# Design review: a nanobody against a TfoX/Sxy family protein

The target is a TfoX/Sxy family protein from Azohydromonas.

Target sequence: MPTAIPEFIAHTIEQMSALGGVQAKKMFGGWGLFKDGLMFAVVIQDELYFKVDDENLARFESRHLKPFTYEAKGRQVALRYFQAPAETLEDPHAMAEWAANAWACALRNRKPAKPPKAPKATKPPKASAARR

Starting nanobody, numbered sequentially along the chain: QVQLVESGGGLVRTGGSLRLSCAASGSFLFLFPVKWYRQAPGLQREWIATIKRDGSVEYASSVEGRFTGSRENEETVYLYLNNLEPEDTAVYYCEVYDFIYKESYWGQGTQVTVSS

Predicted complex (target, then binder):
Amino acid sequence: MPTAIPEFIAHTIEQMSALGGVQAKKMFGGWGLFKDGLMFAVVIQDELYFKVDDENLARFESRHLKPFTYEAKGRQVALRYFQAPAETLEDPHAMAEWAANAWACALRNRKPAKPPKAPKATKPPKASAARR
Amino acid sequence: QVQLVESGGGLVRTGGSLRLSCAASGSFLFLFPVKWYRQAPGLQREWIATIKRDGSVEYASSVEGRFTGSRENEETVYLYLNNLEPEDTAVYYCEVYDFIYKESYWGQGTQVTVSS
């Protein structure tokens, strides 16, 4: 049961053709943009945000691009997803650069496969959380 | 529209264990915390755990030490129920509050029954 993709999402993915392999998936609050199973961007309220870590943060801050924030229980929560520069939606070459940067961020931050005998989440045939 | 689906309930004997799952239909759970609740017959719904985005978990005192929550991937969260007692018999629900649209989403629940 695939959800119909809104026009803004479809356009955004088309602009990312140089990166390729981008899938949109609906989530609470918006849409996630994935490549090879890794989310590297989100669309919230028709605005594109790219994944950020300490390695690429300065690129966003130098352009005065801001993280997405929402209010939870009286506190602001900032996601590590920052506004895409406006030119990415109009210029495929700009999008190619920024989307690749965000995907590199997703690769740097992907979770490693768990060891075969992880201390927490487990293969729980007995549902014994103490074992994994 | 995204829907929550709980699974993993069933009938177990006292001292037994179960693993409950909460998944978003065709989507990911990662933006917001996932909360677990339970409701026993004749009682009010009880909060039992909150699994945060970063995987850390807060527990109600009634289940701390026996239940373990985990976020093992972007699609599913789990609640491991150990050392179950008859008092743990309830329908277990997961909930996501969408802080952008100010709406709660609930699954239909999964029944856990603990026999003596």

Every structure and binding outcome here is computed rather than measured.

## 1. F28G+I100D

If F28G+I100D is applied to the binder, binding is predicted to go down. In the starting design, binder F28 in CDR1 only grazes target K26, M27 and F28, while binder I100 in CDR3 rests against target G29, I44, Q45 and F68. The variant has no reliable pose. Aspartate plausibly suits that largely nonpolar patch poorly, but glycine also removes a ring and loosens CDR1, so either edit could be responsible. The starting design remains the current lead.

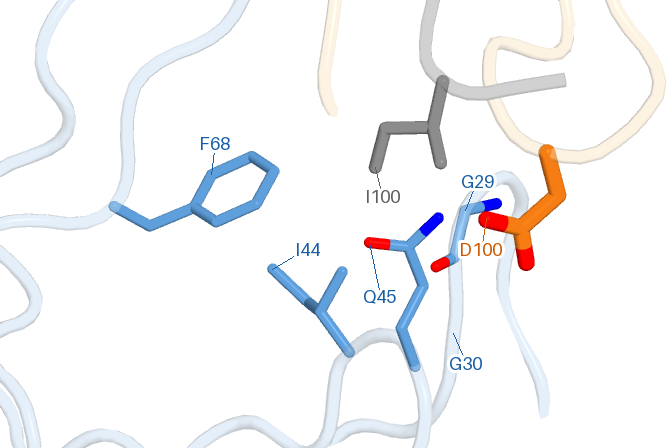
I100D laid onto the earlier pose, with the old side chain gray, the new one orange, and target G29, I44, Q45 and F68 blue. Here and below, any dashes link polar atoms that lie close in one sampled model; the description keeps to bonds found in a majority of the models.

## 2. L31D+D98T

Introduce L31D+D98T and what you get is a predicted decline in binding. In the current lead, binder L31 lies against target M27 and L79 and makes a backbone hydrogen bond to target Y70. Binder D98 hydrogen-bonds to the backbone of target G29. The variant cannot be placed with confidence, perhaps because it puts a charge between hydrophobic side chains while also disturbing the CDR3 hydrogen bond. Neither edit is kept.

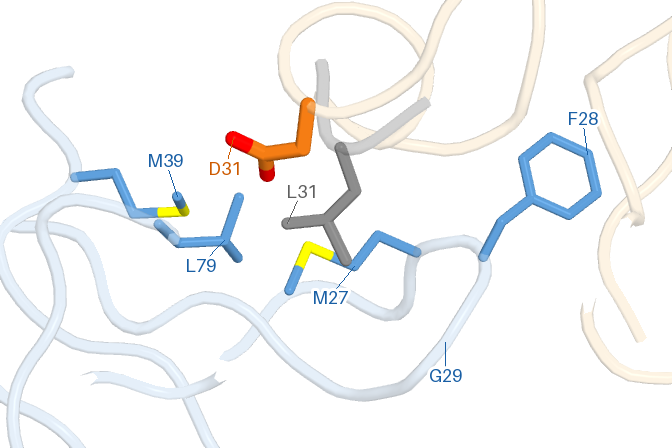
L31D laid onto the earlier pose, with target M27, F28, M39 and L79.

## 3. F28W+F99I+Y101S

In the event of F28W+F99I+Y101S, predicted affinity for the target decreases. Binder F99 normally meets target Y70 and A72, and binder Y101 covers target G29. Both CDR3 rings are removed, the lightly engaged binder F28 grows bulkier, and no dependable pose emerges. Lost aromatic surface is a reasonable explanation, though the edits cannot be separated. All are dropped.

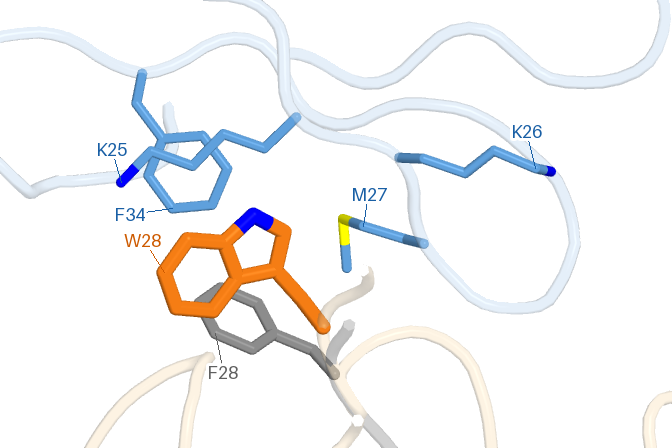
F28W with target K25, K26, M27 and F34.

## 4. S27W+F30W+D98V

If the binder takes S27W+F30W+D98V, binding is expected to weaken. Before the edits, binder S27 brushes target K26, and binder F30 sits on target M39 and Y81. Afterward the pose is uncertain. Two tryptophans may crowd CDR1, and a valine side chain cannot reproduce the hydrogen bond from binder D98 to target G29. The current lead stands.

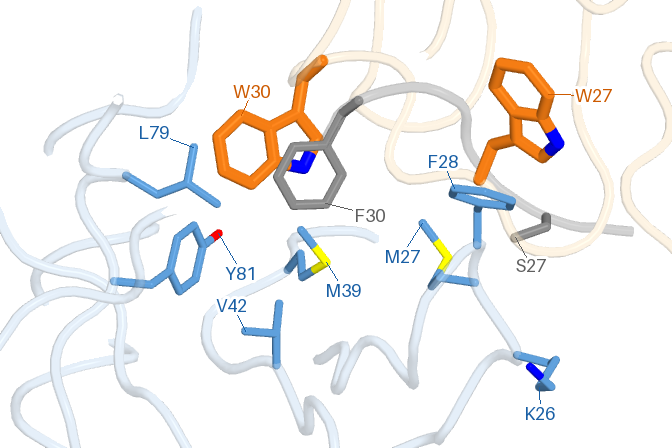
F30W and S27W with target K26, M27, M39 and Y81.

## 5. L29Y+F99K+I100D

Introduce L29Y+F99K+I100D and the result is poorer modelled binding. Binder L29 has only a glancing contact with target F28, whereas binder F99 and I100 together cover a surface that includes target I44, F68, Y70 and A72. The variant finds no convincing placement and is discarded. Burying two charged groups there would probably be costly, although the tyrosine may contribute too.

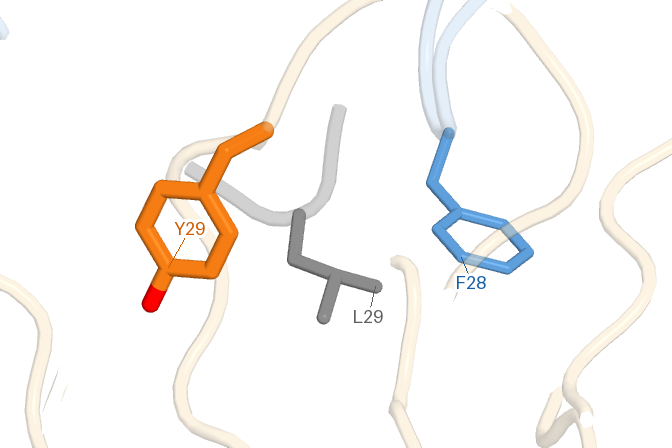
L29Y laid onto the earlier pose, with target F28.

## 6. S27L+D98S+I100K

With S27L+D98S+I100K, affinity for the target is predicted to fall. The new contacts cannot be read reliably, so the old ones are the only guide. Binder S27 has little contact to lose, but serine at binder position 98 may not reach the backbone of target G29, and lysine at 100 brings a charge toward target I44 and F68. None of the edits is carried forward.

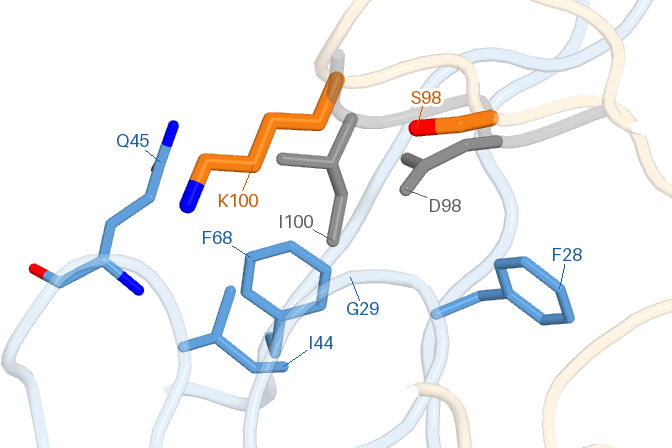
I100K and D98S laid onto the earlier pose, with target G29, I44, Q45 and F68.

## 7. F28D+F32L+Y101F

If F28D+F32L+Y101F is applied, computed binding goes down. Binder F32 contacts two target rings, F28 and Y70, which leucine may fit less well. The other edits put a charge at the loosely engaged binder position 28 and remove a hydroxyl from the binder ring over target G29. Without a trustworthy pose the cause stays open, and the current lead is unchanged.

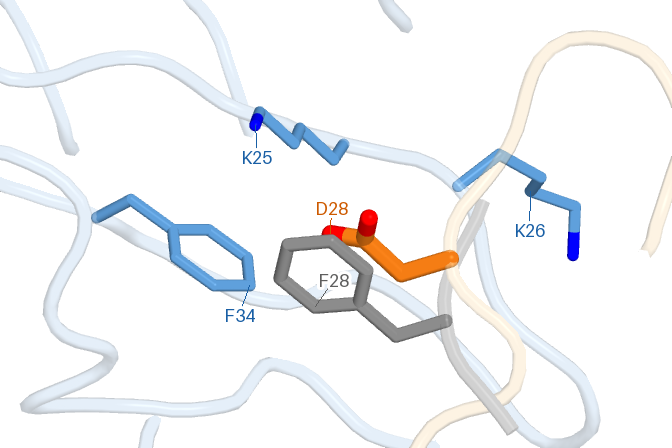
F28D laid onto the earlier pose, with target K25, K26 and F34.

## 8. F28L+F32Y

Introduce F28L+F32Y and you can expect a decline in binding. Both edits are chemically mild, yet the variant has no well-defined pose and is set aside. The added hydroxyl may lack room beside target F28 and Y70, or binder F28 may matter more than its faint contacts suggest. The contacts do not settle this.

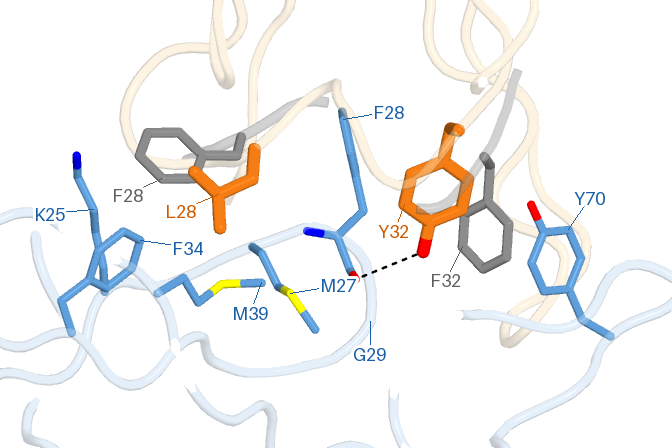
F28L and F32Y with target K25, M27, F28 and Y70.

## 9. D98T

In the event of D98T alone, predicted affinity decreases. Changing just the residue that hydrogen-bonds to the backbone of target G29 is enough to leave the pose unresolved. A carboxylate is a good acceptor for a backbone NH, and threonine probably lacks the necessary reach and geometry. That reading also fits the earlier threonine, valine and serine variants. Binder D98 stays.

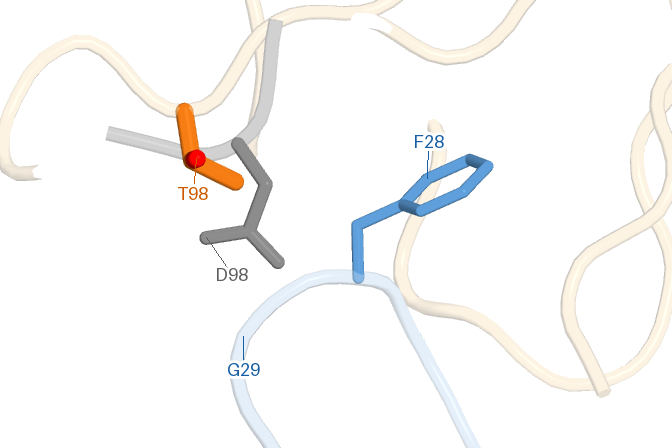
D98T laid onto the earlier pose, with target F28 and G29.

## 10. F30Q

If F30Q is applied to the binder, binding is predicted to go up. Binder F30 touches target M39 and Y81, while Q30 keeps only the M39 contact, and the pose shifts. The local contacts do not explain the gain, though a flexible glutamine may let the nanobody settle differently. This variant becomes the current lead.

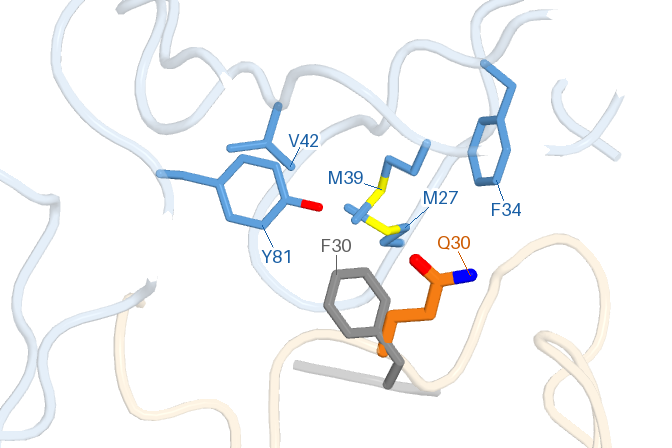
F30Q with target M27, M39, V42 and Y81.

## 11. F28Y+K35L

Introduce F28Y+K35L and what you get is weaker predicted binding. In the current lead, binder F28 leans on target K25, and binder K35 sits near the like-charged target K73. Leucine should remove that repulsion, but the variant cannot be confidently positioned. The lysine may support the nanobody's own structure, or the new hydroxyl may be poorly tolerated. Both edits are dropped.

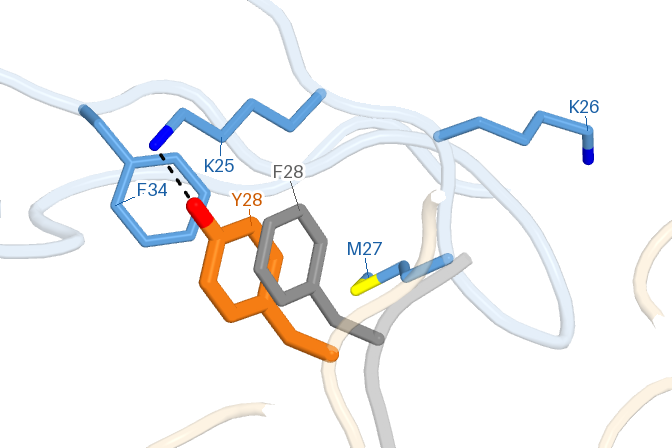
F28Y with target K25, K26, M27 and F34.

## 12. F28N

With F28N, affinity for the target is expected to decrease. The ring of binder F28 offers a broad nonpolar face to the long side chain of target K25, and with the small, polar asparagine no reliable pose remains. This single edit suggests that the phenylalanine itself matters, consistent with every earlier variant that replaces it. Binder F28 is retained.

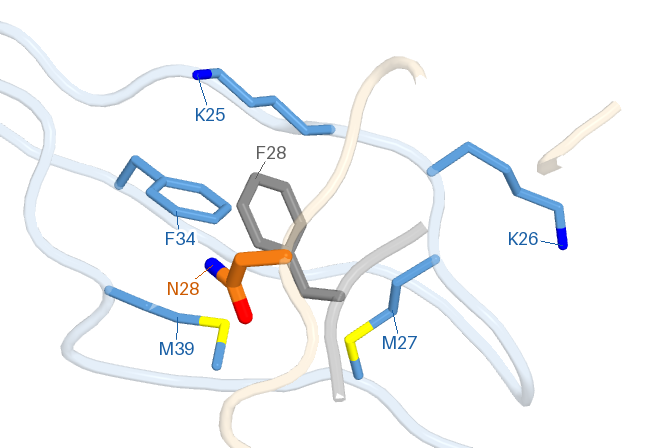
F28N with target K25, K26, F34 and M39.

## 13. Q30F+K52Y

If the current lead takes Q30F+K52Y, modelled binding goes up. Where binder Q30 meets only target M39, the restored F30 reaches target M27, M39, L79 and Y81. In CDR2, binder K52 has no steady contact, and Y52 just skims target K73. The pose shifts, bringing binder F28 onto target K26 and M39, and binder L31 onto target I44.

The variant becomes the current lead. It differs from the start only by K52Y, so that edit accounts for its advantage over the starting design. With so little direct contact, the effect is probably indirect, through the altered pose or reduced positive charge near target K73.

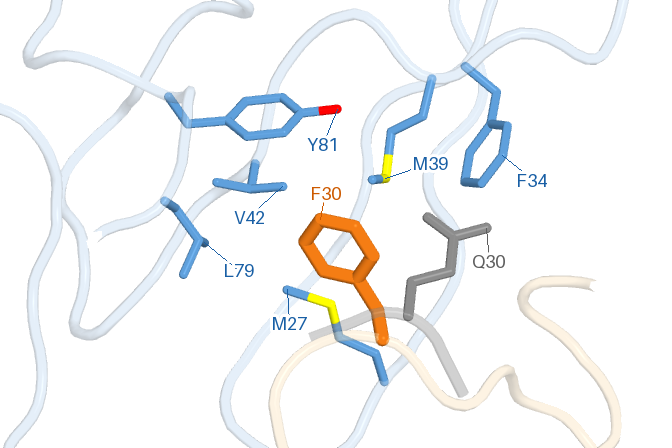
Q30F with target M27, M39, L79 and Y81.

## 14. L31G+R53Y+Y105V

Introduce L31G+R53Y+Y105V and what you get is a predicted improvement in binding. Binder G31 gives up leucine's contacts with target M27, G29, I44 and L79, but keeps the backbone hydrogen bond to target Y70. Binder Y53 lies against target L79, as the arginine does, and adds a hydrogen bond to the backbone of target R80. Binder V105 preserves the contact with target F28.

The pose shifts again. Binder F30 gains target V42 and I44, binder V2 gains target M27, and binder F28 leaves target K25, K26 and M27. Removing the leucine may let F30 sink further into the hydrophobic patch, without the charge that L31D introduces. No edit can be credited alone, and all three enter the current lead.

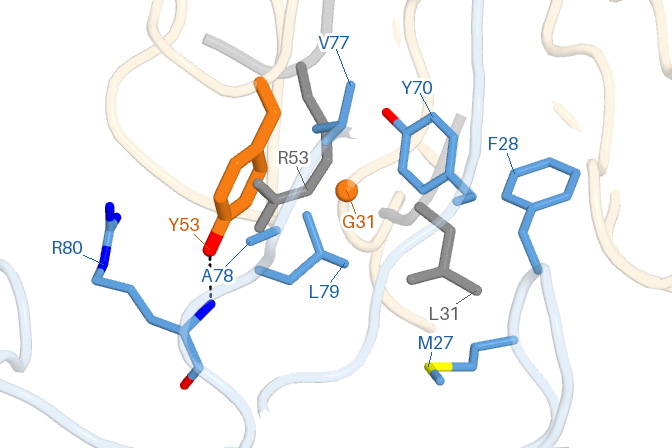
L31G and R53Y with target M27, Y70, L79 and R80.

## 15. Y53G+Y101F

In the event of Y53G+Y101F, computed affinity decreases. Binder G53 loses the contact with target L79 and the hydrogen bond to target R80, making a backbone hydrogen bond to target Y70 instead. Binder F101 covers target G29 and G30 just as tyrosine does. Elsewhere, binder F32 gains target F68, while target R75 picks up a contact with binder Y52 and a salt bridge with binder D54. These additions do not compensate. The loss of Y53 is the likelier cause, although it is not isolated, and neither edit is kept.

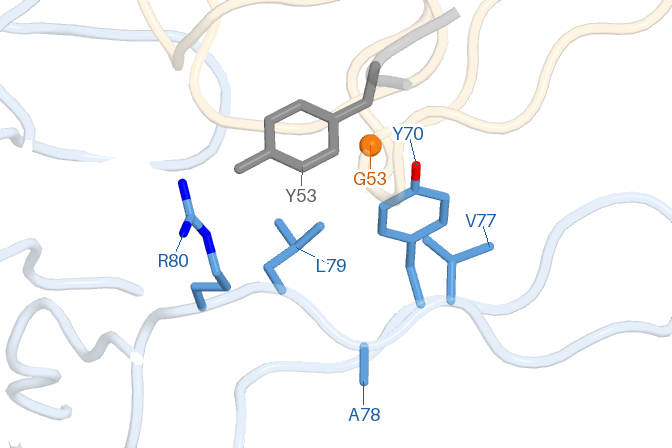
Y53G with target Y70, V77, L79 and R80.

## The best design

Variant 14 is the best overall and is predicted to bind far better than the start. It carries L31G+K52Y+R53Y+Y105V.

Final sequence: QVQLVESGGGLVRTGGSLRLSCAASGSFLFGFPVKWYRQAPGLQREWIATIYYDGSVEYASSVEGRFTGSRENEETVYLYLNNLEPEDTAVYYCEVYDFIYKESVWGQGTQVTVSS

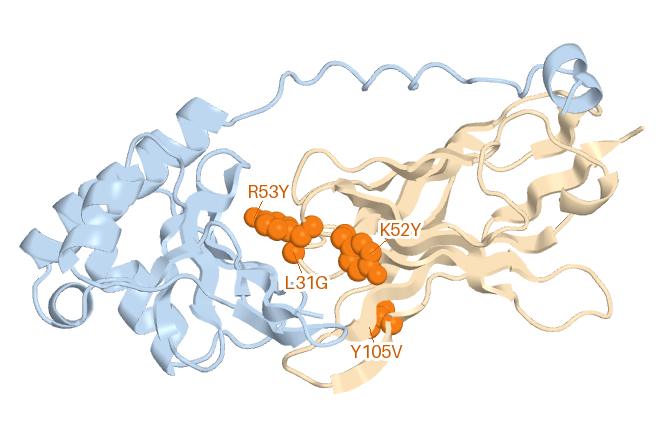
The final complex, with the target pale blue, the binder pale orange, and side chains that differ from the start as orange spheres.

## What this target wants from a binder

The predictions favor hydrophobic contact supported by hydrogen bonds to the target's backbone. Target F28 is central, surrounded by binder V2, L4, F32, V96, D98 and V105.

In CDR1, they favor binder F28 against target F34 and M39, and binder F32 against target F28 and Y70. Binder F30 fills the patch formed by target M27, V42, I44, F68, L79 and Y81, with glycine sufficient beside it at 31. Position 30 depends on context, since glutamine does better in the starting background. In CDR2, the best design has tyrosines at 52 and 53, the latter engaging target L79 and R80.

In CDR3, the predictions favor keeping binder D98 for the backbone of target G29, rings at 99 and 101, and a nonpolar side chain at 100. The modelled framework also contributes: binder E74 forms a salt bridge with target K51, and binder T68, Y78 and Y80 meet target P116 to P119, though no variant tests these.

The clearest edits to avoid are D98T and F28N, each of which lowers predicted binding alone. Charges at binder positions 31, 99 and 100, replacements for binder F32 and removal of binder Y53 also look unfavorable, but that evidence comes only from combined edits.